# Mutating a nanobody against a DUF2917 domain-containing protein

The target is a DUF2917 domain-containing protein from unclassified Chloroflexota.

Target sequence: MNLITRTPRIELLLRRNQLLNLENAQPRMAIECKDGVLWVTVSGDNRDHMIFAGQRFNPVKGNKVIVQALKDSNLDIEEN

Starting nanobody, numbered sequentially rather than by an antibody scheme: EVQLVESGGGLVQAGGSLRLSCVASGIDVSLELMAWYRQPPGNERDWVATITGERNIYADSVKGRFTVSRDNAKNTLYLQMNSLEPEDTATYYCWDGDEEIWGQGTLVTVSS

A model of the two together, with the target as the first chain:
Amino acid sequence: MNLITRTPRIELLLRRNQLLNLENAQPRMAIECKDGVLWVTVSGDNRDHMIFAGQRFNPVKGNKVIVQALKDSNLDIEEN
Amino acid sequence: EVQLVESGGGLVQAGGSLRLSCVASGIDVSLELMAWYRQPPGNERDWVATITGERNIYADSVKGRFTVSRDNAKNTLYLQMNSLEPEDTATYYCWDGDEEIWGQGTLVTVSS
């Protein structure tokens, strides 16, 4: 019997206007905004995603994800 | 003391237009992270539009119908709402994301 372990959770602090570029994002990746305001865009998705404190976003569609902090923000990135 | 005061809500028929105002004091709205939210009756508060610097970002449900803007001389944030639909009925709130301050809200009712 094999045990399945969770992917590591990565905690990040982004300063206002900093960009995070996530290349080759997995479909089960999730971004959780712990504090601040995030603007997220996903390749192949023309919608703008606003992620506020306490909200979680899963960019299932695309493999290139860009996150911009609209104010100083603390976030978790989790890949399952 | 930072304060945000919304106005301009009211009753409007479907297909109509309204402009909401949010007058700020204690801050300079020109470069603040500002947003509009709405809370439909019996529902959670939903994001509508964000303005930061010169960038305007909209929820998909209002894109093309609503426009956020500001008048720096009047220290006022606006939400122009066109082609209103009954599902746009809500209390609309102005939010300052930098100060984390809410206004008291203004009620918009869209009748069929």

All structures and binding outcomes here are computed predictions, not laboratory measurements.

## T50H and I57V

How does the T50H/I57V candidate compare with the starting design in predicted affinity?

Result: It falls far short, so the starting design remains the incumbent, the best design so far.

In the binder's CDR2, T50 rests against target M50, and I57 against target W39, D48 and M50. Histidine adds a polar ring and valine removes a carbon, either of which could upset this largely hydrophobic fit. The candidate has no reliable modelled placement, so the cause stays open.

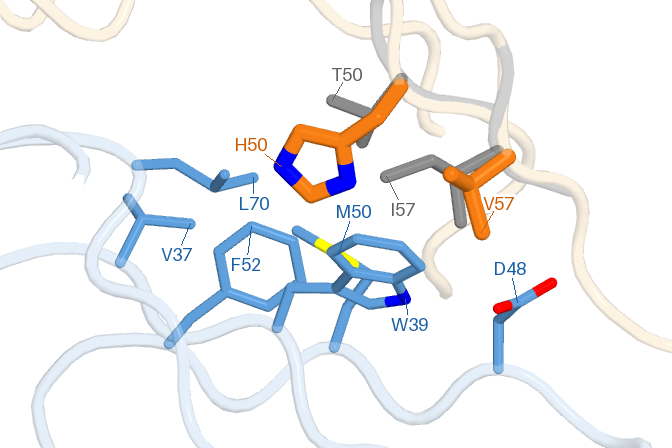
T50H and I57V laid onto the earlier pose near target W39, D48 and M50, with old side chains gray, new ones orange and target residues blue. The close-ups each come from a single predicted structure, whose polar contacts are dashed; some don't hold up in repeat predictions, and the text doesn't count them.

## T52Y, R55Y and E99A

Are T52Y, R55Y and E99A together predicted to strengthen or weaken binding?

Result: They are predicted to strengthen it, and all three are carried forward.

Binder T52 has no lasting contact, whereas Y52 hydrogen-bonds to target R16 and N17 and lies against R16 and L70. Binder position 55 touches target W39 before and after, and position 99 in CDR3 stays unengaged. The new contacts of Y52 are a plausible source of the gain, but this candidate cannot separate the mutations.

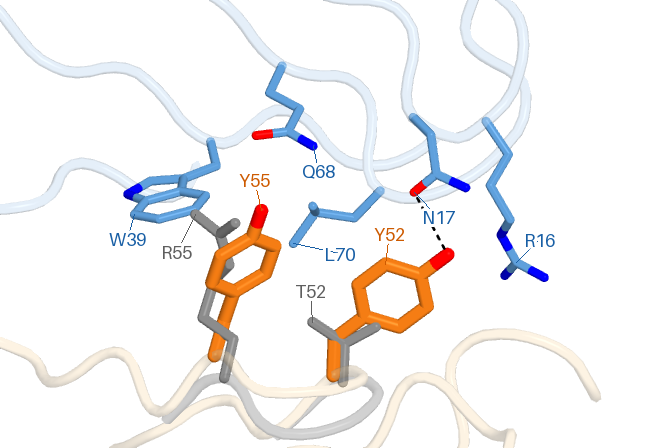
T52Y and R55Y beside target R16, N17, W39 and L70.

## T50V and Y55I

Suppose someone claims that T50V with Y55I improves on the incumbent. Do the predictions agree?

Result: They agree. Modelled binding is far better, and this candidate becomes the incumbent.

The partners are unchanged: binder position 50 meets target M50, and position 55 meets target W39. Valine replaces threonine's hydroxyl with a methyl group, while isoleucine offers a compact, fully nonpolar surface to the tryptophan ring. A better hydrophobic match probably explains the gain, though each mutation's share is unknown.

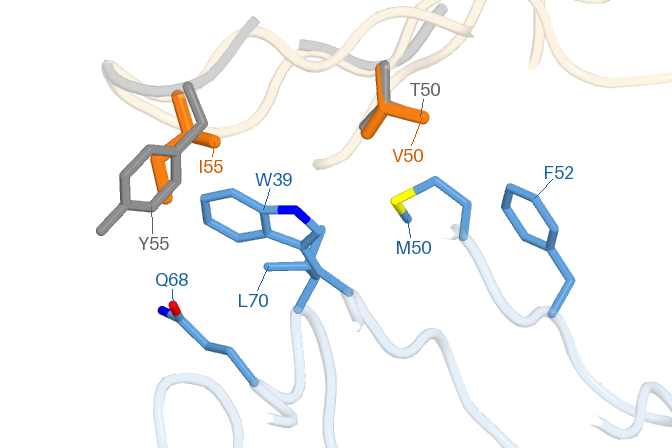
T50V and Y55I with target W39, M50 and F52.

## L33V

Is the L33V version expected to be a better binder than the incumbent?

Result: No, the two are on par in the prediction, and L33 stays.

In CDR1, both leucine and valine sit against target V37, L70 and K71. The patch appears to tolerate a slightly smaller branched hydrocarbon without rewarding it.

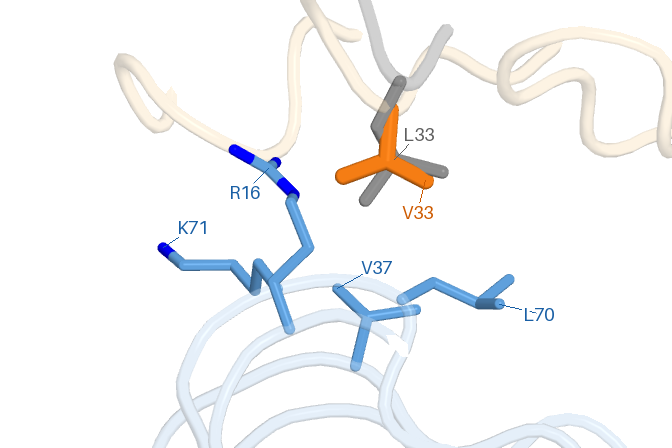
L33V next to target V37, L70 and K71.

## V50T, Y52T and I55R

After V50T, Y52T and I55R, does the binder attach better in the model?

Result: No, it is predicted to attach far less well, and the incumbent stands.

These mutations restore the starting CDR2. Binder T50 and R55 still reach target M50 and W39, respectively, but bring polar groups to nonpolar partners. Binder T52 touches only target L70, giving up the hydrogen bonds to R16 and N17. Both kinds of change may contribute.

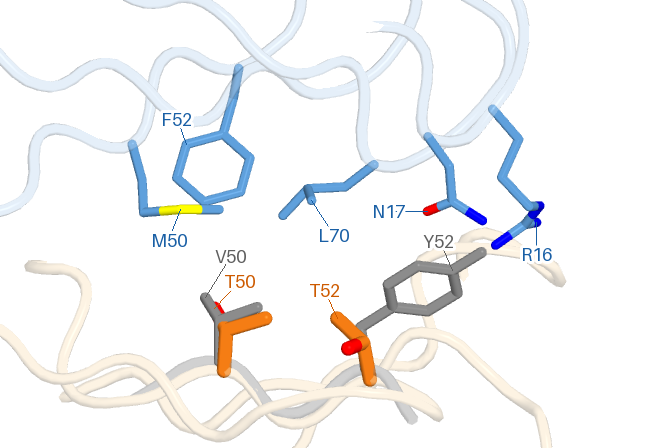
Y52T and V50T among target R16, N17, M50 and L70.

## L33F, Y58N and E100G

Are L33F, Y58N and E100G bad news for predicted binding?

Result: Yes, very bad news, and none is kept.

In the incumbent, L33 fits against target V37, L70 and K71, Y58 only grazes target D48, and E100 forms a salt bridge with target K71. Phenylalanine may crowd the first site, and glycine cannot supply the charge pair. These are inferences, since the model cannot place the candidate with confidence.

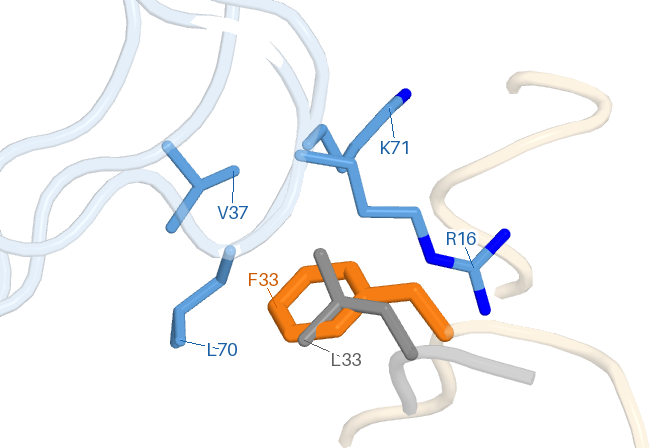
L33F near target V37, L70 and K71.

## Y52S, Y58P and G97K

How does a candidate with Y52S, Y58P and G97K measure up to the incumbent?

Result: Its computed affinity falls far short, and it is set aside.

No dependable complex emerges, leaving only the old contacts as clues. Serine may be too short to replace binder Y52 at target R16 and N17. Proline restricts the backbone at binder position 58, beside target D48. Lysine adds bulk and positive charge where the backbone of binder G97 hydrogen-bonds to target K71, itself positive.

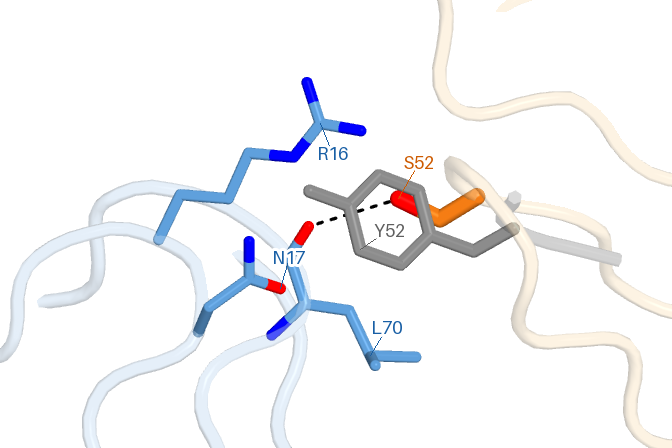
Y52S with target R16, N17 and L70.

## V50T and Y52T

Should V50T with Y52T strengthen or weaken binding?

Result: The pair is predicted to weaken it greatly, so the incumbent holds.

Binder T50 keeps the contact with target M50, while T52 retains target L70 but loses R16 and N17. Unlike the earlier triple reversal, this candidate leaves I55 in place. The two threonines are therefore enough for a large predicted loss, without arginine at position 55.

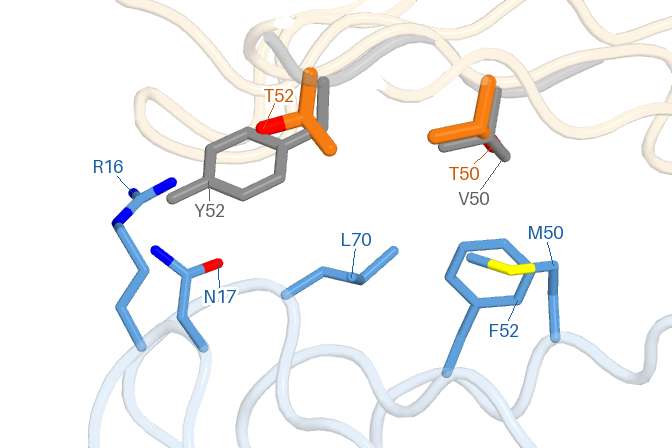
V50T and Y52T beside target R16, N17, M50 and L70.

## V50I

Here is a claim: V50I makes a better binder. Agree or disagree?

Result: Disagree. Predicted binding is worse, and V50 is retained.

Binder V50 touches target M50, and the longer isoleucine reaches target F52 as well. The contacts alone do not explain the loss. Space may be tight here, so that an extra carbon strains the fit even as it adds a partner.

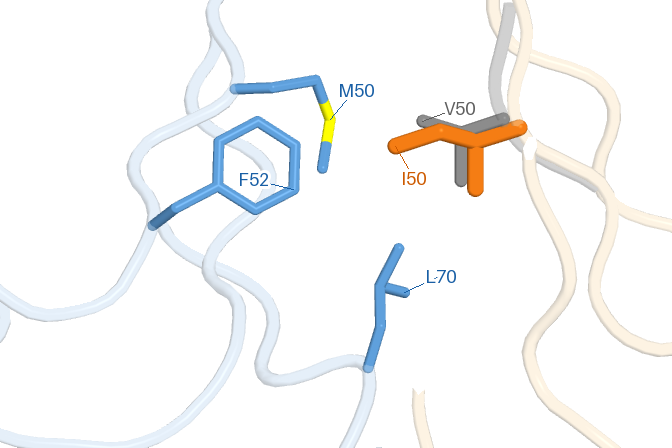
V50I next to target M50, F52 and L70.

## D98G

Does the D98G version come out as a better binder than the incumbent?

Result: No, it is predicted to be a poorer one, and D98 stays.

Binder D98 in CDR3 forms a salt bridge with target R16, whereas glycine makes no persistent contact. The hydrogen bond from binder Y52 to R16 also disappears. This suggests that the aspartate both attracts the arginine and positions it for another partner, although glycine may also loosen the loop.

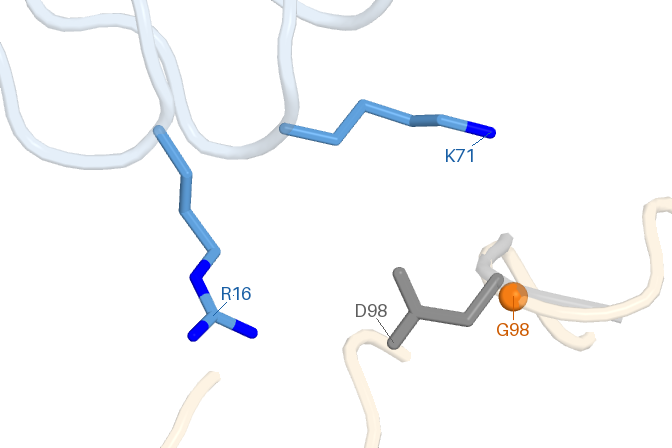
D98G with target R16 and K71.

## L33M, I55N and Y58R

With L33M, I55N and Y58R, is the binder expected to attach better than before?

Result: No, modelled attachment is far weaker, and the mutations are dropped.

Binder M33 keeps leucine's partners, target V37, L70 and K71, and N55 still meets target W39. Binder R58 loses tyrosine's faint contact with target D48. With so little change in partners, the cost may lie in their fit, such as a polar amide against tryptophan or a more flexible chain at position 33.

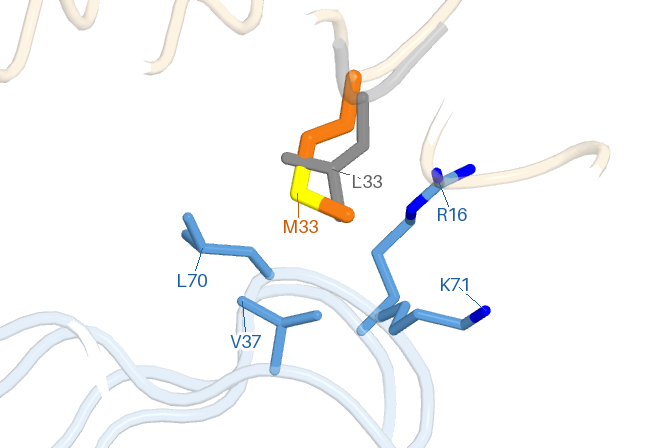
L33M beside target V37, L70 and K71.

## L33Y

Is L33Y bad news for binding in the model?

Result: Yes, the predicted loss is large, and leucine remains.

The candidate finds no convincing position on the target. Since valine is tolerated where L33 meets target V37, L70 and K71, tyrosine's bulky ring or its hydroxyl probably does not fit there. The earlier candidate containing L33F is consistent with a size limit, but here the mutation acts alone.

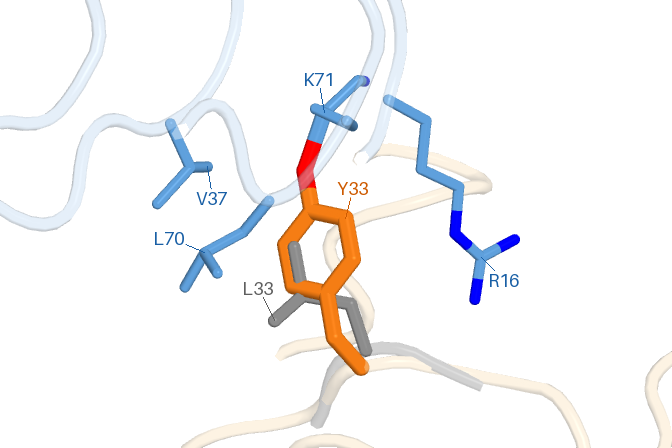
L33Y among target R16, V37, L70 and K71.

## V50T and I57L

Where does the V50T/I57L candidate stand against the incumbent in predicted affinity?

Result: It falls far behind and is not adopted.

Binder position 50 still touches target M50, and position 57 still touches target W39, D48 and M50, so lost partners are not the explanation. Threonine's polarity or leucine's different branching may be responsible. Every candidate containing V50T so far fares much worse, but none tests it alone.

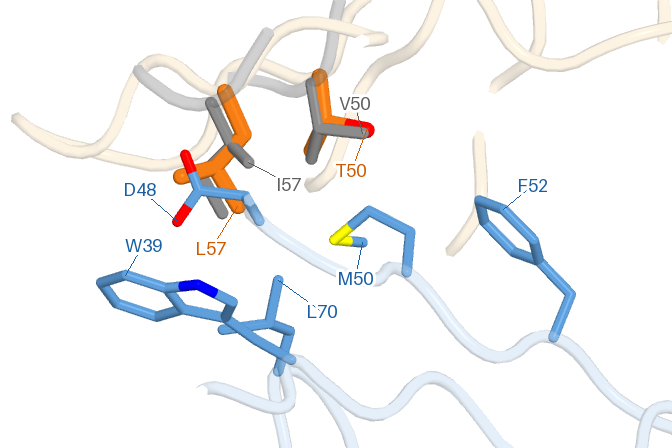
I57L and V50T near target W39, D48 and M50.

## L33A, Y52H and D98Y

Do L33A, Y52H and D98Y strengthen or weaken computed binding?

Result: They weaken it sharply, leaving the incumbent in place.

The modelled complex is too uncertain to show new contacts. Alanine offers less surface than leucine to target V37 and L70, histidine may not reproduce tyrosine's hydrogen bonds to target R16 and N17, and D98Y removes the charge that pairs with R16. Any of these could matter.

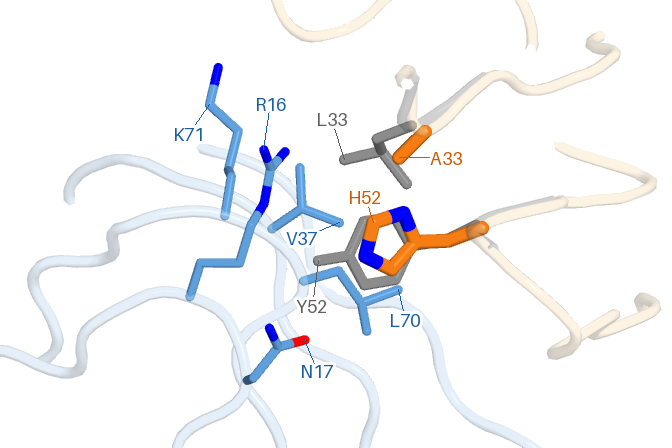
Y52H and L33A laid onto the earlier pose, with target R16, N17, V37 and L70.

## I57T

Would you agree that I57T improves on the incumbent?

Result: The prediction disagrees. Binding is modelled as worse, and I57 is kept.

Threonine reaches the same target residues as isoleucine: W39, D48 and M50. Both side chains branch close to the backbone, but threonine is smaller and carries a hydroxyl. It probably covers the tryptophan and methionine less effectively.

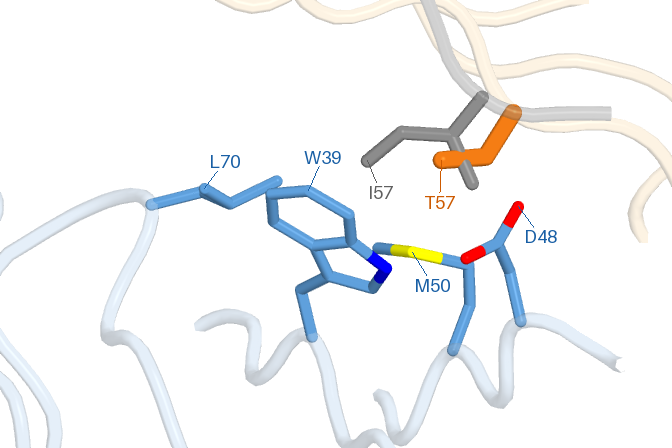
I57T with target W39, D48 and M50.

## I57V, D98N and E100D

Is the version with I57V, D98N and E100D the better binder in the prediction?

Result: No, it is the poorer one, and the incumbent is unchanged.

Binder V57 preserves the contacts with target W39, D48 and M50. Neutral N98 gives up the salt bridge to target R16 and only brushes target K71, while the shorter D100 no longer pairs with K71. These conservative mutations thus remove both CDR3 salt bridges, a plausible cause, though the smaller valine may contribute.

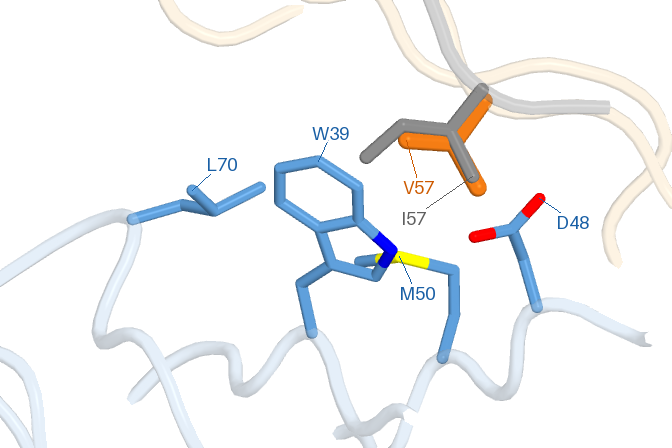
I57V beside target W39, D48 and M50.

## Y52R

After Y52R, is the binder predicted to attach more firmly?

Result: No, it attaches about as before in the model, so Y52R is not taken up.

Arginine lies along target R16 and gains a hydrogen bond to the backbone of target L70, but lacks tyrosine's hydrogen bonds to R16 and N17. It also puts positive charge near R16, whose salt bridge with binder D98 is lost. The gains and costs may roughly cancel.

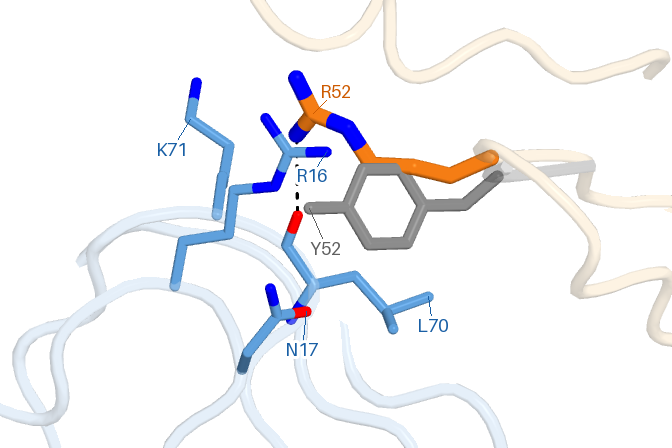
Y52R near target R16, N17 and L70.

## Y52Q

Is Y52Q bad news for predicted binding?

Result: No, it is good news, and this candidate becomes the incumbent.

Like tyrosine, glutamine rests against target R16 and hydrogen-bonds to target N17. It trades the hydrogen bond to R16 for one to the backbone of target L70, while the backbone of binder L31 gains a bond to R16. The neutral amide seems to secure the backbone bond that arginine makes, without the charge repulsion.

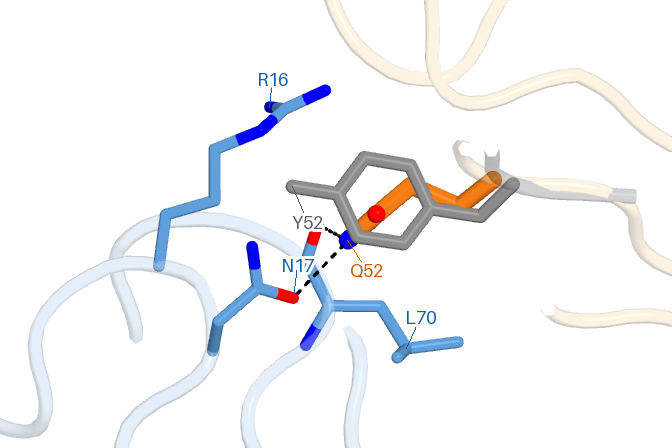
Y52Q with target R16, N17 and L70.

## Q52D and E100W

How does the Q52D/E100W candidate compare with the incumbent in expected affinity?

Result: It falls far short, and neither mutation is carried forward.

The model yields no trustworthy arrangement. Aspartate might attract target R16, but it is shorter than glutamine and cannot donate a hydrogen bond to the backbone of target L70. Tryptophan removes binder E100's like-charge encounter with target D35, but also its salt bridge with target K71. The two mutations' effects cannot be separated.

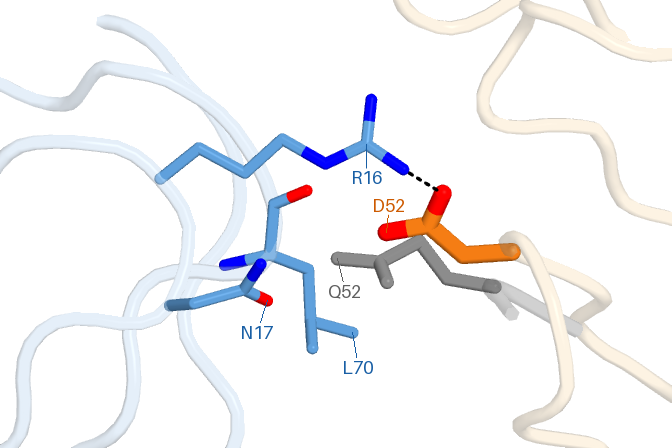
Q52D beside target R16, N17 and L70.

## What this target wants from a binder

The best design overall carries T50V, T52Q, R55I and E99A. It is predicted to bind far better than the start, with a confidently modelled interface.

Final sequence: EVQLVESGGGLVQAGGSLRLSCVASGIDVSLELMAWYRQPPGNERDWVAVIQGEINIYADSVKGRFTVSRDNAKNTLYLQMNSLEPEDTATYYCWDGDAEIWGQGTLVTVSS

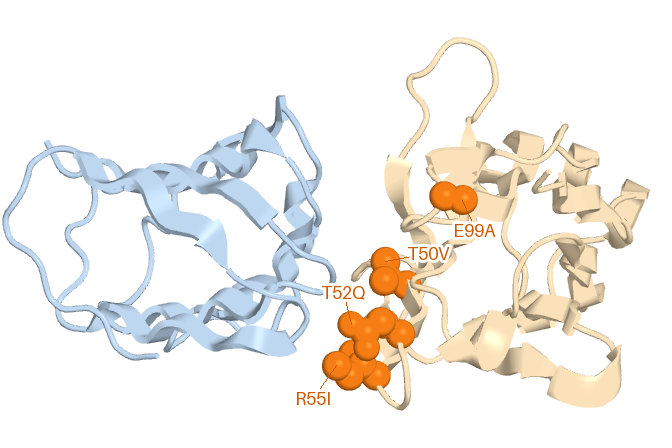
The whole final complex, with the target pale blue, the binder pale orange and side chains that differ from the start as orange spheres.

The predictions favor branched, nonpolar CDR2 side chains over target W39 and M50: valine at binder position 50 and isoleucine at 55 and 57. The support for V50 and I55 comes largely from combined mutations. At binder position 33, leucine or valine suits target V37, L70 and K71. Binder Y37, W47 and W95 surround target F52, while binder D60 and K63 meet target R47 and D48, though none of these is tested by mutation.

On the polar side, the predictions favor glutamine at binder position 52, where it hydrogen-bonds to target N17 and the L70 backbone. They also favor D98 opposite target R16 and, less certainly, E100 opposite target K71. The backbones of binder L31 and G97 bond to those same basic residues. A99 makes no lasting contact and has no demonstrated benefit of its own.

The predictions argue against an aromatic ring at binder position 33, extra bulk at 50, threonine at 57 and removal of the CDR3 acids at 98 and 100. Polar residues at 50 and 55 and short ones at 52 also accompany losses, though only in combinations. Keeping or adding a contact is not enough for better predicted binding: the side chain's size and polarity must also suit its partner.